# Minibinder variants against a putative pre-16S rRNA nuclease

The target is a putative pre-16S rRNA nuclease from Gammaproteobacteria.

Target sequence: MTDPSFQRILGFDFGTKRIGVASAQAITGTATPLAPIPARDGIPDWDKLDALLHEWKPEALVVGLPLNMDDTESELSRLARKFARRMAARFRLPVFMCDERLSSHSARGLLMELQDRRKGKLPSLDSTAAVFIAEAWLADPQRIAP

Starting binder: NIEEPEEELVALIILMIRAIIQMIKLKRAGKGSPQFEKEIKELKKVFEENLELFIEVMEELEEAKRRQ

Backbone model:
Amino acid sequence: MTDPSFQRILGFDFGTKRIGVASAQAITGTATPLAPIPARDGIPDWDKLDALLHEWKPEALVVGLPLNMDDTESELSRLARKFARRMAARFRLPVFMCDERLSSHSARGLLMELQDRRKGKLPSLDSTAAVFIAEAWLADPQRIAP
Amino acid sequence: NIEEPEEELVALIILMIRAIIQMIKLKRAGKGSPQFEKEIKELKKVFEENLELFIEVMEELEEAKRRQ
């Protein structure tokens, strides 16, 4: 029940073309959307990720786990886990998965519809899901392995 | 329930309110911390971008009304 306190984390919303990013502070329980990281066929721009980690100095990383409604994993789930394992190896930080369905934000559907309709219009908007992932994990930090 | 452009306006209002609340929380908790000030700077940018898009969507909605 008592977990080590992580003061700063980065949350990630994995995608094969772009990866949403959010910076989060444990003391406030809130996350800030950041510009997404470009990806090509699920391979992130590692130079931009290195710079992100140097700038924000997170103590842990959290990656959303997009499960099917029947709790089974999809191809995207498997790629998200692979991305998380690559980050763990590269940055030598704790990396956890977070079930994306655990977000309890009442306006989630509305905000995701805005993101879809205005995709690419605003960098911060494209990281909206990463905000939900980071905040959900901070609210109930489960140490789910990649 | 709500027409699609009006739903976008509501969503943008929610994002702007979240940014304001987050900035206030960071200001109170951080007490001038450089890390929290960096995050506040990012949230100001988020607020400004959302406001700009809100105005664009408002203009789209008003133009649609004028054509009716």
């Amino acid at each position: 029940m008592t977990d080590p306190s992580f003061q700063r984390i980065l949350g990630f919303d994995f995608g094969t073309k772009r990866i949403g990013v959010a910076s989060a502070q444990a003391i406030t329980g809130t996350a800030t959307p950041l510009a997404p990281i470009p990806a090509r066929d699920g391979i992130p721009d590692w130079d931009k990720l290195d710079a992100l980690l140097h700038e924000w100095k997170p103590e842990a990383l959290v990656v959303g786990l997009p499960l099917n409604m029947d709790d089974t994993e999809s191809e995207l789930s498997r790629l998200a886990r692979k991305f998380a394992r690559r980050m763990a190896a590269r940055f030598r930080l704790p990396v956890f998965m977070c079930d994306e369905r655990l977000s309890s934000h009442s306006a989630r559907g509305l905000l995701m519809e805005l993101q879809d309709r205005r995709k690419g219009k605003l960098p911060s908007l494209d990281s909206t899901a990463a905000v939900f992932i980071a905040e959900a994990w901070l609210a109930d930090p489960q140490r789910i392995a990649p | 329930n709500i027409e699609e452009p009006e739903e976008e306006l509501v969503a943008l209002i929610i994002l702007m309110i979240r940014a304001i609340i987050q900035m206030i929380k960071l200001k109170r908790a951080g007490k001038g911390s450089p890390q929290f000030e960096k995050e506040i700077k990012e949230l100001k940018k988020v607020f400004e971008e959302n406001l700009e898009l809100f105005i664009e969507v408002m203009e789209e909605l008003e133009e649609a009304k004028r054509r009716q």

Every structure here, and every gain, loss or tie, is a computed estimate rather than a measurement.

## Around target Ser124 and Trp56

Q: Is L15R+V46R predicted to bind less well than the starting design?

A: Yes, far less well. Binder Arg15 still meets target Leu111 and adds a hydrogen bond to Ser124, but Arg46 loses valine's contact with target Pro33. Two long, charged side chains probably fit these greasy sites poorly.

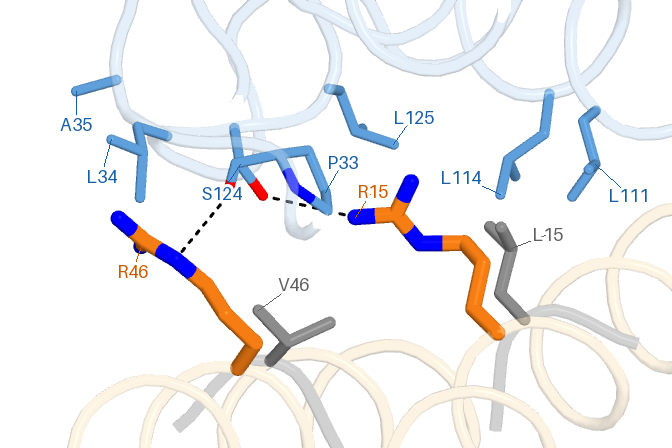
L15R+V46R near target Pro33, Leu111 and Ser124, with old side chains gray, new ones orange and target residues blue. In every panel, a dashed line is a polar contact in that particular model; the text goes by what most predictions agree on, which may be fewer bonds.

Q: Would E7R+K38L+E49D be a stronger or a weaker candidate?

A: Stronger, by prediction, and it becomes the incumbent. Binder Arg7 stays against target Leu110 and gains a salt bridge to Glu113. Leu38 keeps lysine's contacts with target Glu55 and Trp56, plausibly suiting the aromatic ring better. Asp49 retains target Leu122 but loses the hydrogen bond to Ser124. No replacement can be credited alone.

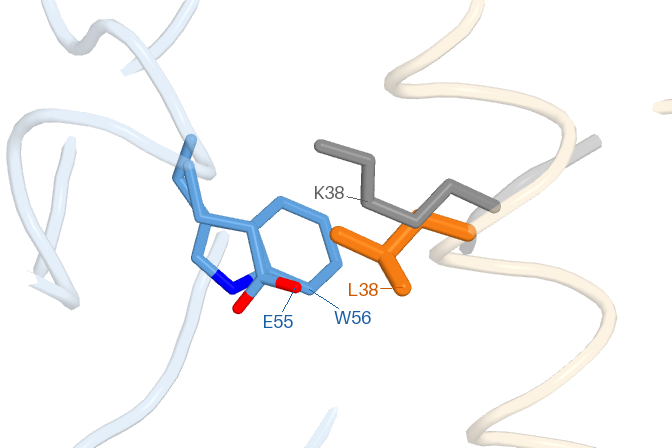
K38L beside target Glu55 and Trp56.

Q: Should ordering L26Y+E42Q give me a better binder?

A: Yes, a better one is predicted, and both replacements carry forward. Leucine at 26 only lay against target Thr28; tyrosine also hydrogen-bonds to it and reaches target Gln25. Binder Gln42 trades target Trp56 for Thr32, keeps Leu34 and hydrogen-bonds to the Pro33 backbone. Its amide can donate that bond, which a charged glutamate cannot.

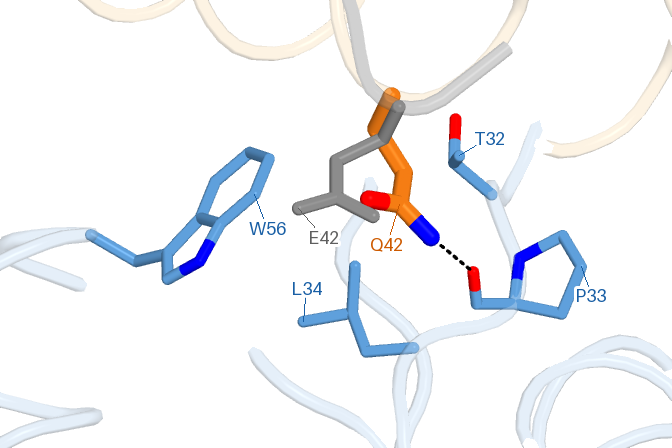
E42Q among target Thr32, Pro33, Leu34 and Trp56.

## The target's arginines and strands

Q: Is A11Y+K25R+E60I expected to be tolerated without loss of affinity?

A: No, the predicted loss is large, with no reliable placement of the binder. Binder Ala11 sits against target Leu110 and Leu114, where tyrosine may not fit. Isoleucine cannot keep Glu60's salt bridge to target Arg118, while arginine preserves the charge of binder Lys25, beside target Thr28 and Thr30.

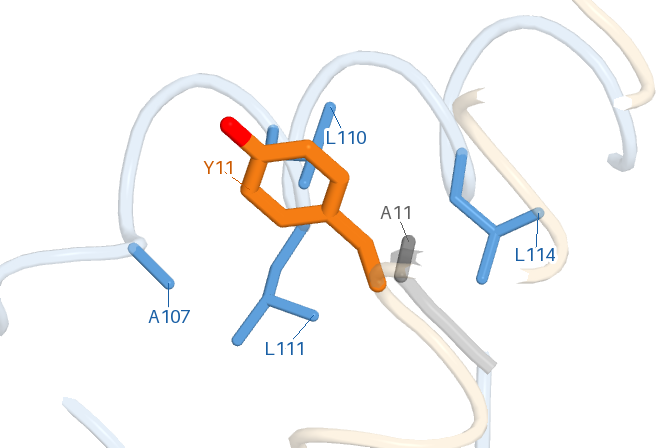
A11Y, overlaid on the earlier pose, near target Leu110 and Leu114.

Q: Does E8D+N50D strengthen predicted binding?

A: No, it weakens sharply, and the docking becomes uncertain. Binder Glu8 pairs with target Arg117 and Arg118, and aspartate keeps that charge. Binder Asn50 only grazes target Leu122, so a new charge there, next to binder Asp49, may be the problem.

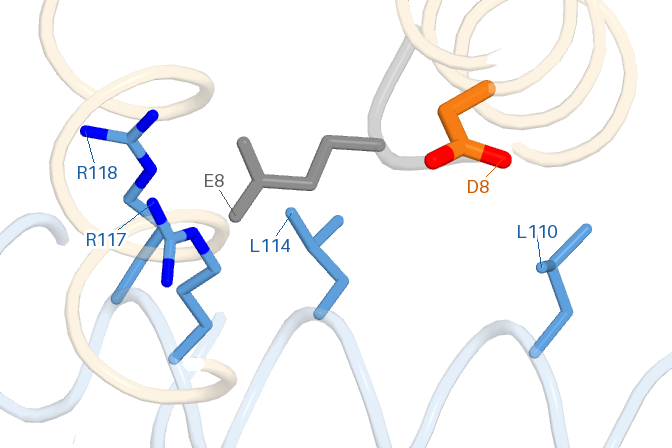
E8D, overlaid on the earlier pose, near target Leu114, Arg117 and Arg118.

Q: Which is predicted to bind more tightly, E4L+E39Y or the incumbent?

A: The incumbent, by far; the variant finds no dependable pose. Leucine cannot keep binder Glu4's salt bridge to target Arg117. Binder Glu39 hydrogen-bonds to target Ser23, Gln25 and Thr32, a network that a bulky tyrosine is unlikely to reproduce.

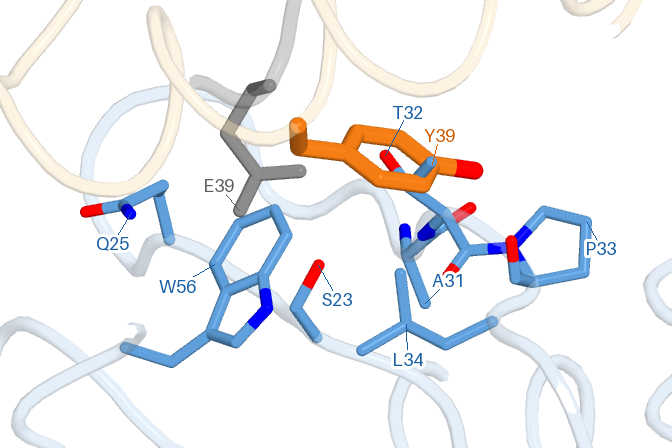
E39Y, overlaid on the earlier pose, near target Ser23, Gln25, Thr32 and Trp56.

Q: Would L38F+V57I be expected to bind less well than the incumbent?

A: Yes, much less well. Binder Phe38 touches target Glu55 and Trp56 just as leucine does, and Ile57 rests on target Arg118, which valine only brushes. These contacts do not explain the drop.

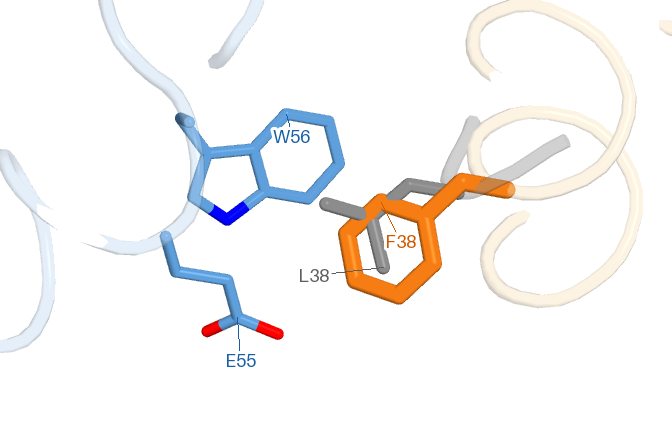
L38F beside target Glu55 and Trp56.

Q: Does E8D+Q22D+Y26L look like a stronger or a weaker candidate?

A: Much weaker in the prediction, with no trustworthy pose. Binder Asp8 keeps its charge, but aspartate is poorly suited to replace Gln22's hydrogen bond to the target Ala31 backbone. Leucine at 26 also gives up tyrosine's hydrogen bond to target Thr28.

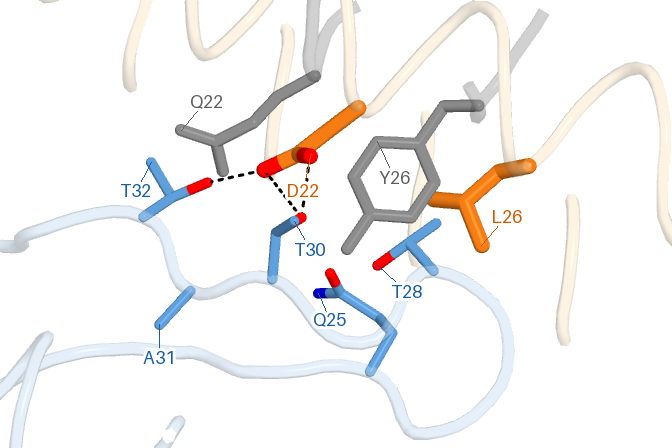
Y26L+Q22D near target Gln25, Thr28, Thr30 and Ala31.

Q: Would ordering I14L+V46S be expected to improve on the incumbent?

A: No, the predicted binder is worse. Binder Ile14 rests on target Ala107 and Val46 on target Pro33, whereas their replacements only skim those residues. Binder Gln42 also loses its backbone hydrogen bond. Looser packing is the likely cost.

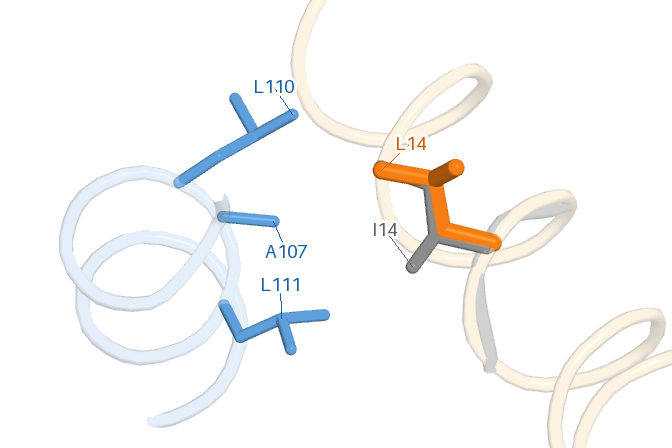
I14L near target Ala107, Leu110 and Leu111.

Q: Is L15M+E39D+E60L tolerated in the prediction?

A: No, modelled affinity falls steeply and the pose is unresolved. Methionine changes the shape that binder Leu15 offers target Leu111, and Leu60 cannot pair with target Arg118. Asp39 keeps its charge but may be too short for target Ser23, Gln25 and Thr32.

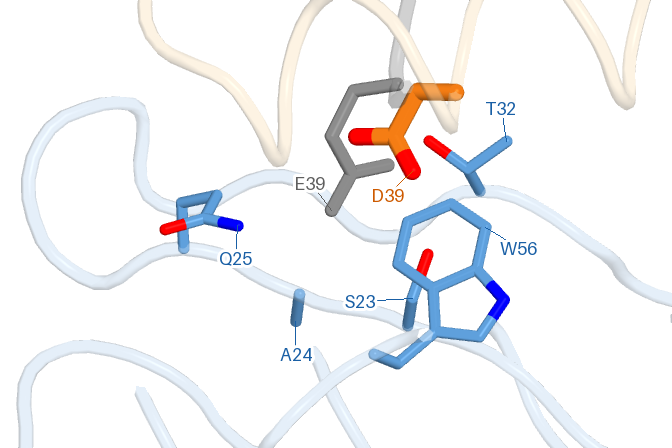
E39D, overlaid on the earlier pose, near target Ser23, Gln25 and Thr32.

Q: Is E8A+Q22Y+E39L predicted to strengthen binding?

A: No, it is far weaker, and no convincing complex emerges. Three polar anchors change at once: binder Glu8's salt bridges to the target arginines, Gln22's bond to the target Ala31 backbone, and Glu39's network. Their separate costs are unknown.

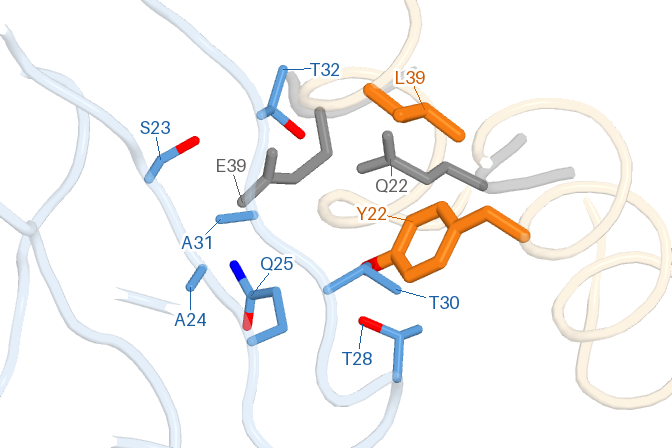
E39L+Q22Y, overlaid on the earlier pose, near target Ser23, Gln25, Ala31 and Thr32.

## Edges of the interface and the target's helical face

Q: Between K25H+Q35L and the incumbent, which should bind more tightly?

A: Neither; they are predicted to be about equal, so the incumbent stays. Binder His25 hardly reaches target Thr28 and drops lysine's contact with Thr30. Leu35 keeps glutamine's contact with target Arg8 and adds Trp56. A loss and a gain may cancel.

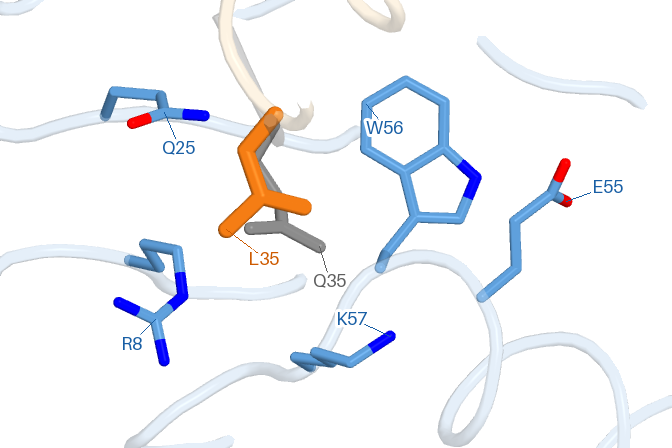
Q35L near target Arg8, Glu55 and Trp56.

Q: Is Y26S+L38M predicted to bind less well than the incumbent?

A: Yes, far less well, with no settled pose. Serine is probably too small to cover target Gln25 and Thr28 as binder Tyr26 does. Methionine also puts a more flexible chain in place of binder Leu38, against target Trp56.

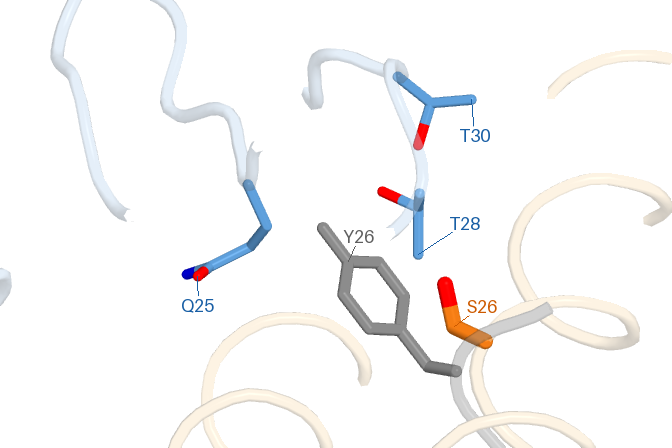
Y26S, overlaid on the earlier pose, near target Gln25, Thr28 and Thr30.

Q: Is R7I+E8P a stronger or a weaker candidate?

A: Far weaker by computation, and its placement is unreliable. Neither replacement can keep the binder's salt bridges, from Arg7 to target Glu113 and from Glu8 to target Arg117 and Arg118. Proline may also distort the first helix.

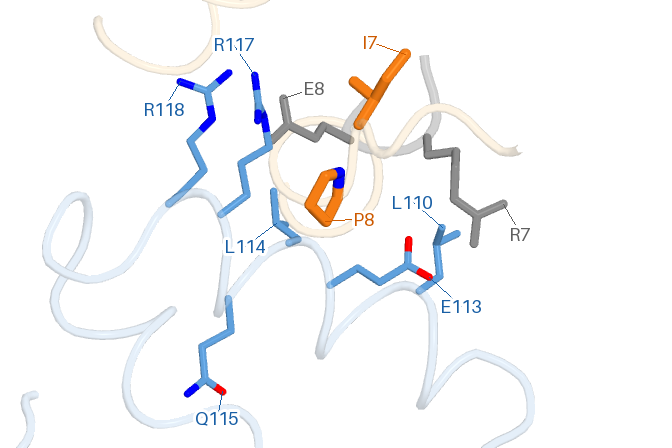
E8P+R7I, overlaid on the earlier pose, near target Glu113, Arg117 and Arg118.

Q: If I order I14K+L53F, should I expect a better binder?

A: No, a much worse one is predicted, lacking a credible pose. Lysine brings charge to binder Ile14's nonpolar contact with target Ala107. Phenylalanine may crowd binder Leu53's place among target Arg118, Lys121 and Leu122.

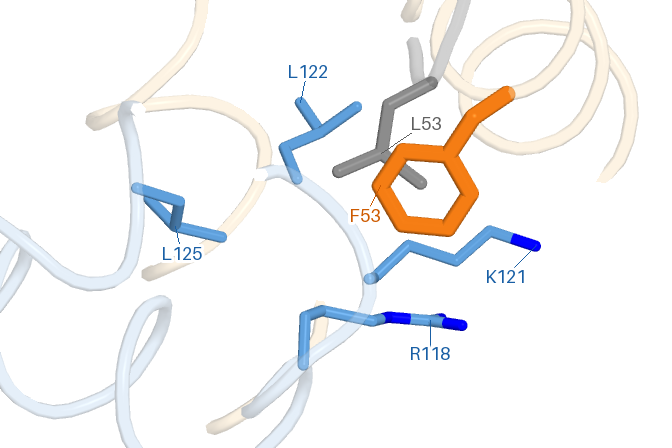
L53F, overlaid on the earlier pose, near target Arg118, Lys121 and Leu122.

Q: Can the binder take E8M+V10L+L15E without losing predicted affinity?

A: No, the modelled loss is large. Binder Met8 lies against target Glu113, Leu114 and Arg117 but forfeits both salt bridges. Leu10 loosens valine's hold on target Leu110. Glu15 gains a hydrogen bond to target His105, yet places a charge against Leu111, probably a poor trade.

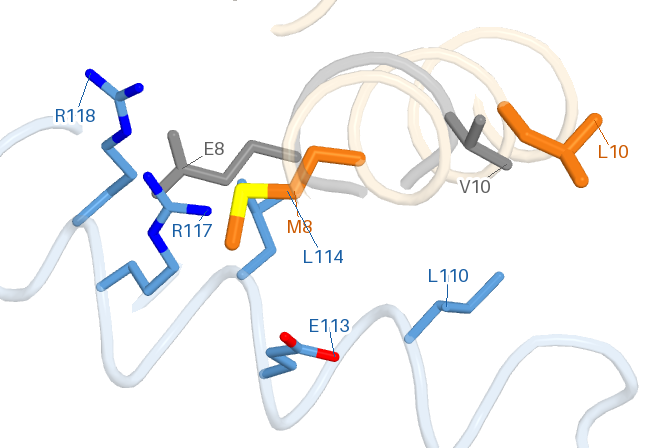
E8M+V10L near target Leu110, Leu114, Arg117 and Arg118.

## Target Arg117 and the Trp56 patch

Q: Does E4R+E8D strengthen binding in the model?

A: No, predicted binding stays about the same, and the incumbent remains. Binder Arg4 still touches target Arg117 but loses the salt bridge, while Asp8 keeps both of glutamate's. This suggests that the partner replacements drove the earlier losses involving E8D.

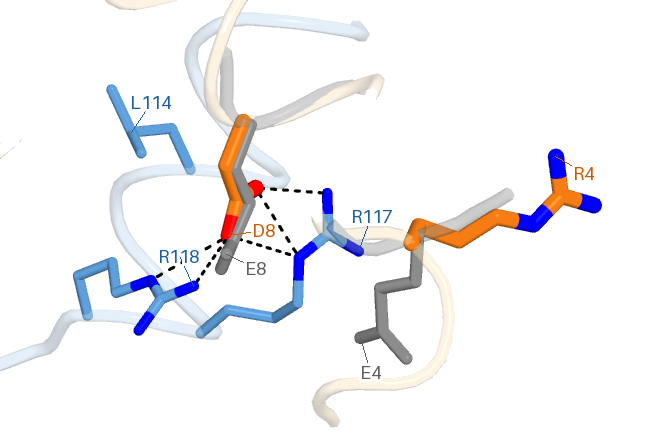
E8D+E4R near target Leu114, Arg117 and Arg118.

Q: Which has the tighter predicted binding, E8D+Q35I or the incumbent?

A: The variant, which becomes the new incumbent. Binder Asp8 again holds target Arg117 and Arg118. Ile35 keeps glutamine's contact with target Arg8 and adds Trp56. That nonpolar contact may help, although Leu35 made it too without a net gain, and neither replacement is tested alone.

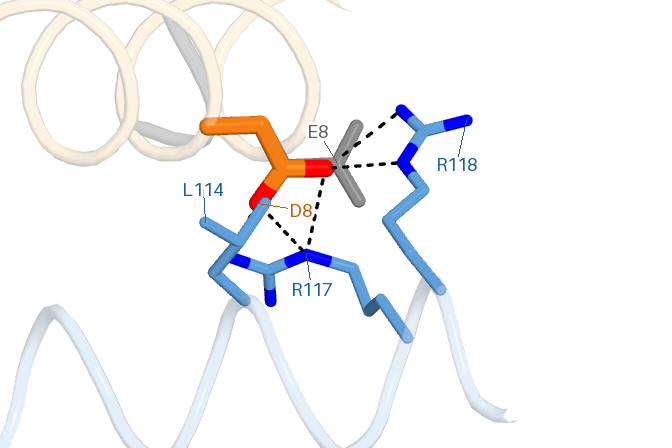
E8D beside target Leu114, Arg117 and Arg118.

Q: Would E4W+V10I+L38Y bind less well, according to the prediction?

A: Yes, less well. Binder Trp4 and Ile10 keep the contacts with target Arg117 and Leu110, respectively, and Tyr38 adds a hydrogen bond to target Glu55. However, binder Tyr26 and Gln42 lose their hydrogen bonds, perhaps because the larger side chains shift the fit.

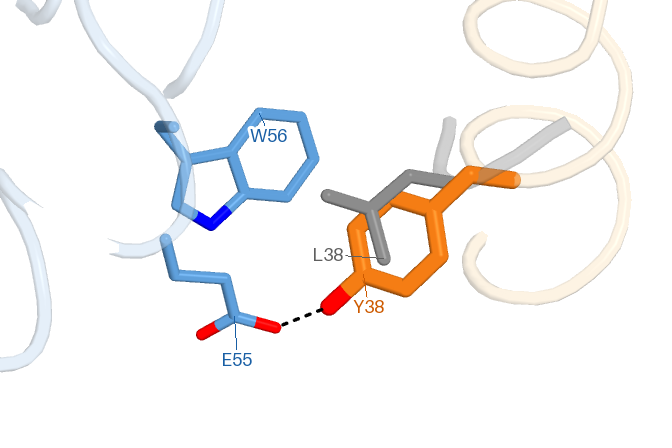
L38Y beside target Glu55 and Trp56.

## What the target wants from a binder

The best design carries E7R+E8D+L26Y+Q35I+K38L+E42Q+E49D. It is predicted to bind far better than the start, with a confidently modelled interface.

Final binder: NIEEPERDLVALIILMIRAIIQMIKYKRAGKGSPIFELEIKQLKKVFEDNLELFIEVMEELEEAKRRQ

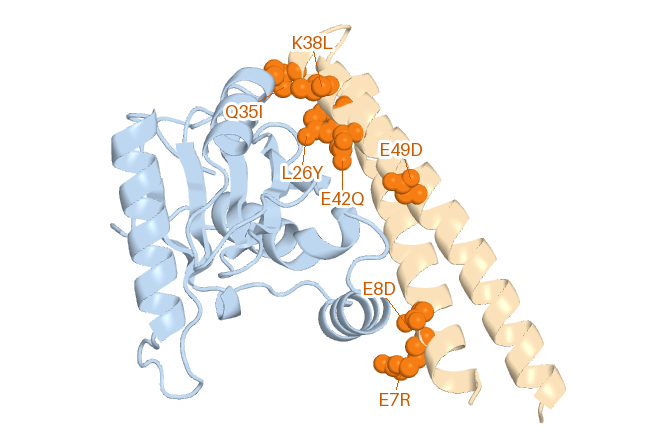
The final complex, target pale blue and binder pale orange, with side chains that differ from the start as orange spheres.

Because replacements come in groups, single-position preferences are inferences. The predictions favor nonpolar side chains at binder Val10, Ala11, Ile14 and Leu15, facing target Ala107, Leu110, Leu111 and Leu114, and at binder Val46 against target Pro33. Around that core, they favor complementary charges: an acid at binder position 8 for target Arg117 and Arg118, Glu60 for target Arg118, and Arg7 for target Glu113.

Along the target's strands and adjoining loops, the predictions favor hydrogen bonds from binder Gln22, Tyr26, Glu39 and Gln42. Beside target Trp56, they favor branched aliphatic side chains, as in binder Ile35 and Leu38.

They disfavor variants that put charge at binder positions 14, 15 or 46, add aromatic bulk at 11, 38 or 53, remove the acid at 8 or 60, or replace Gln22, Tyr26 or Glu39.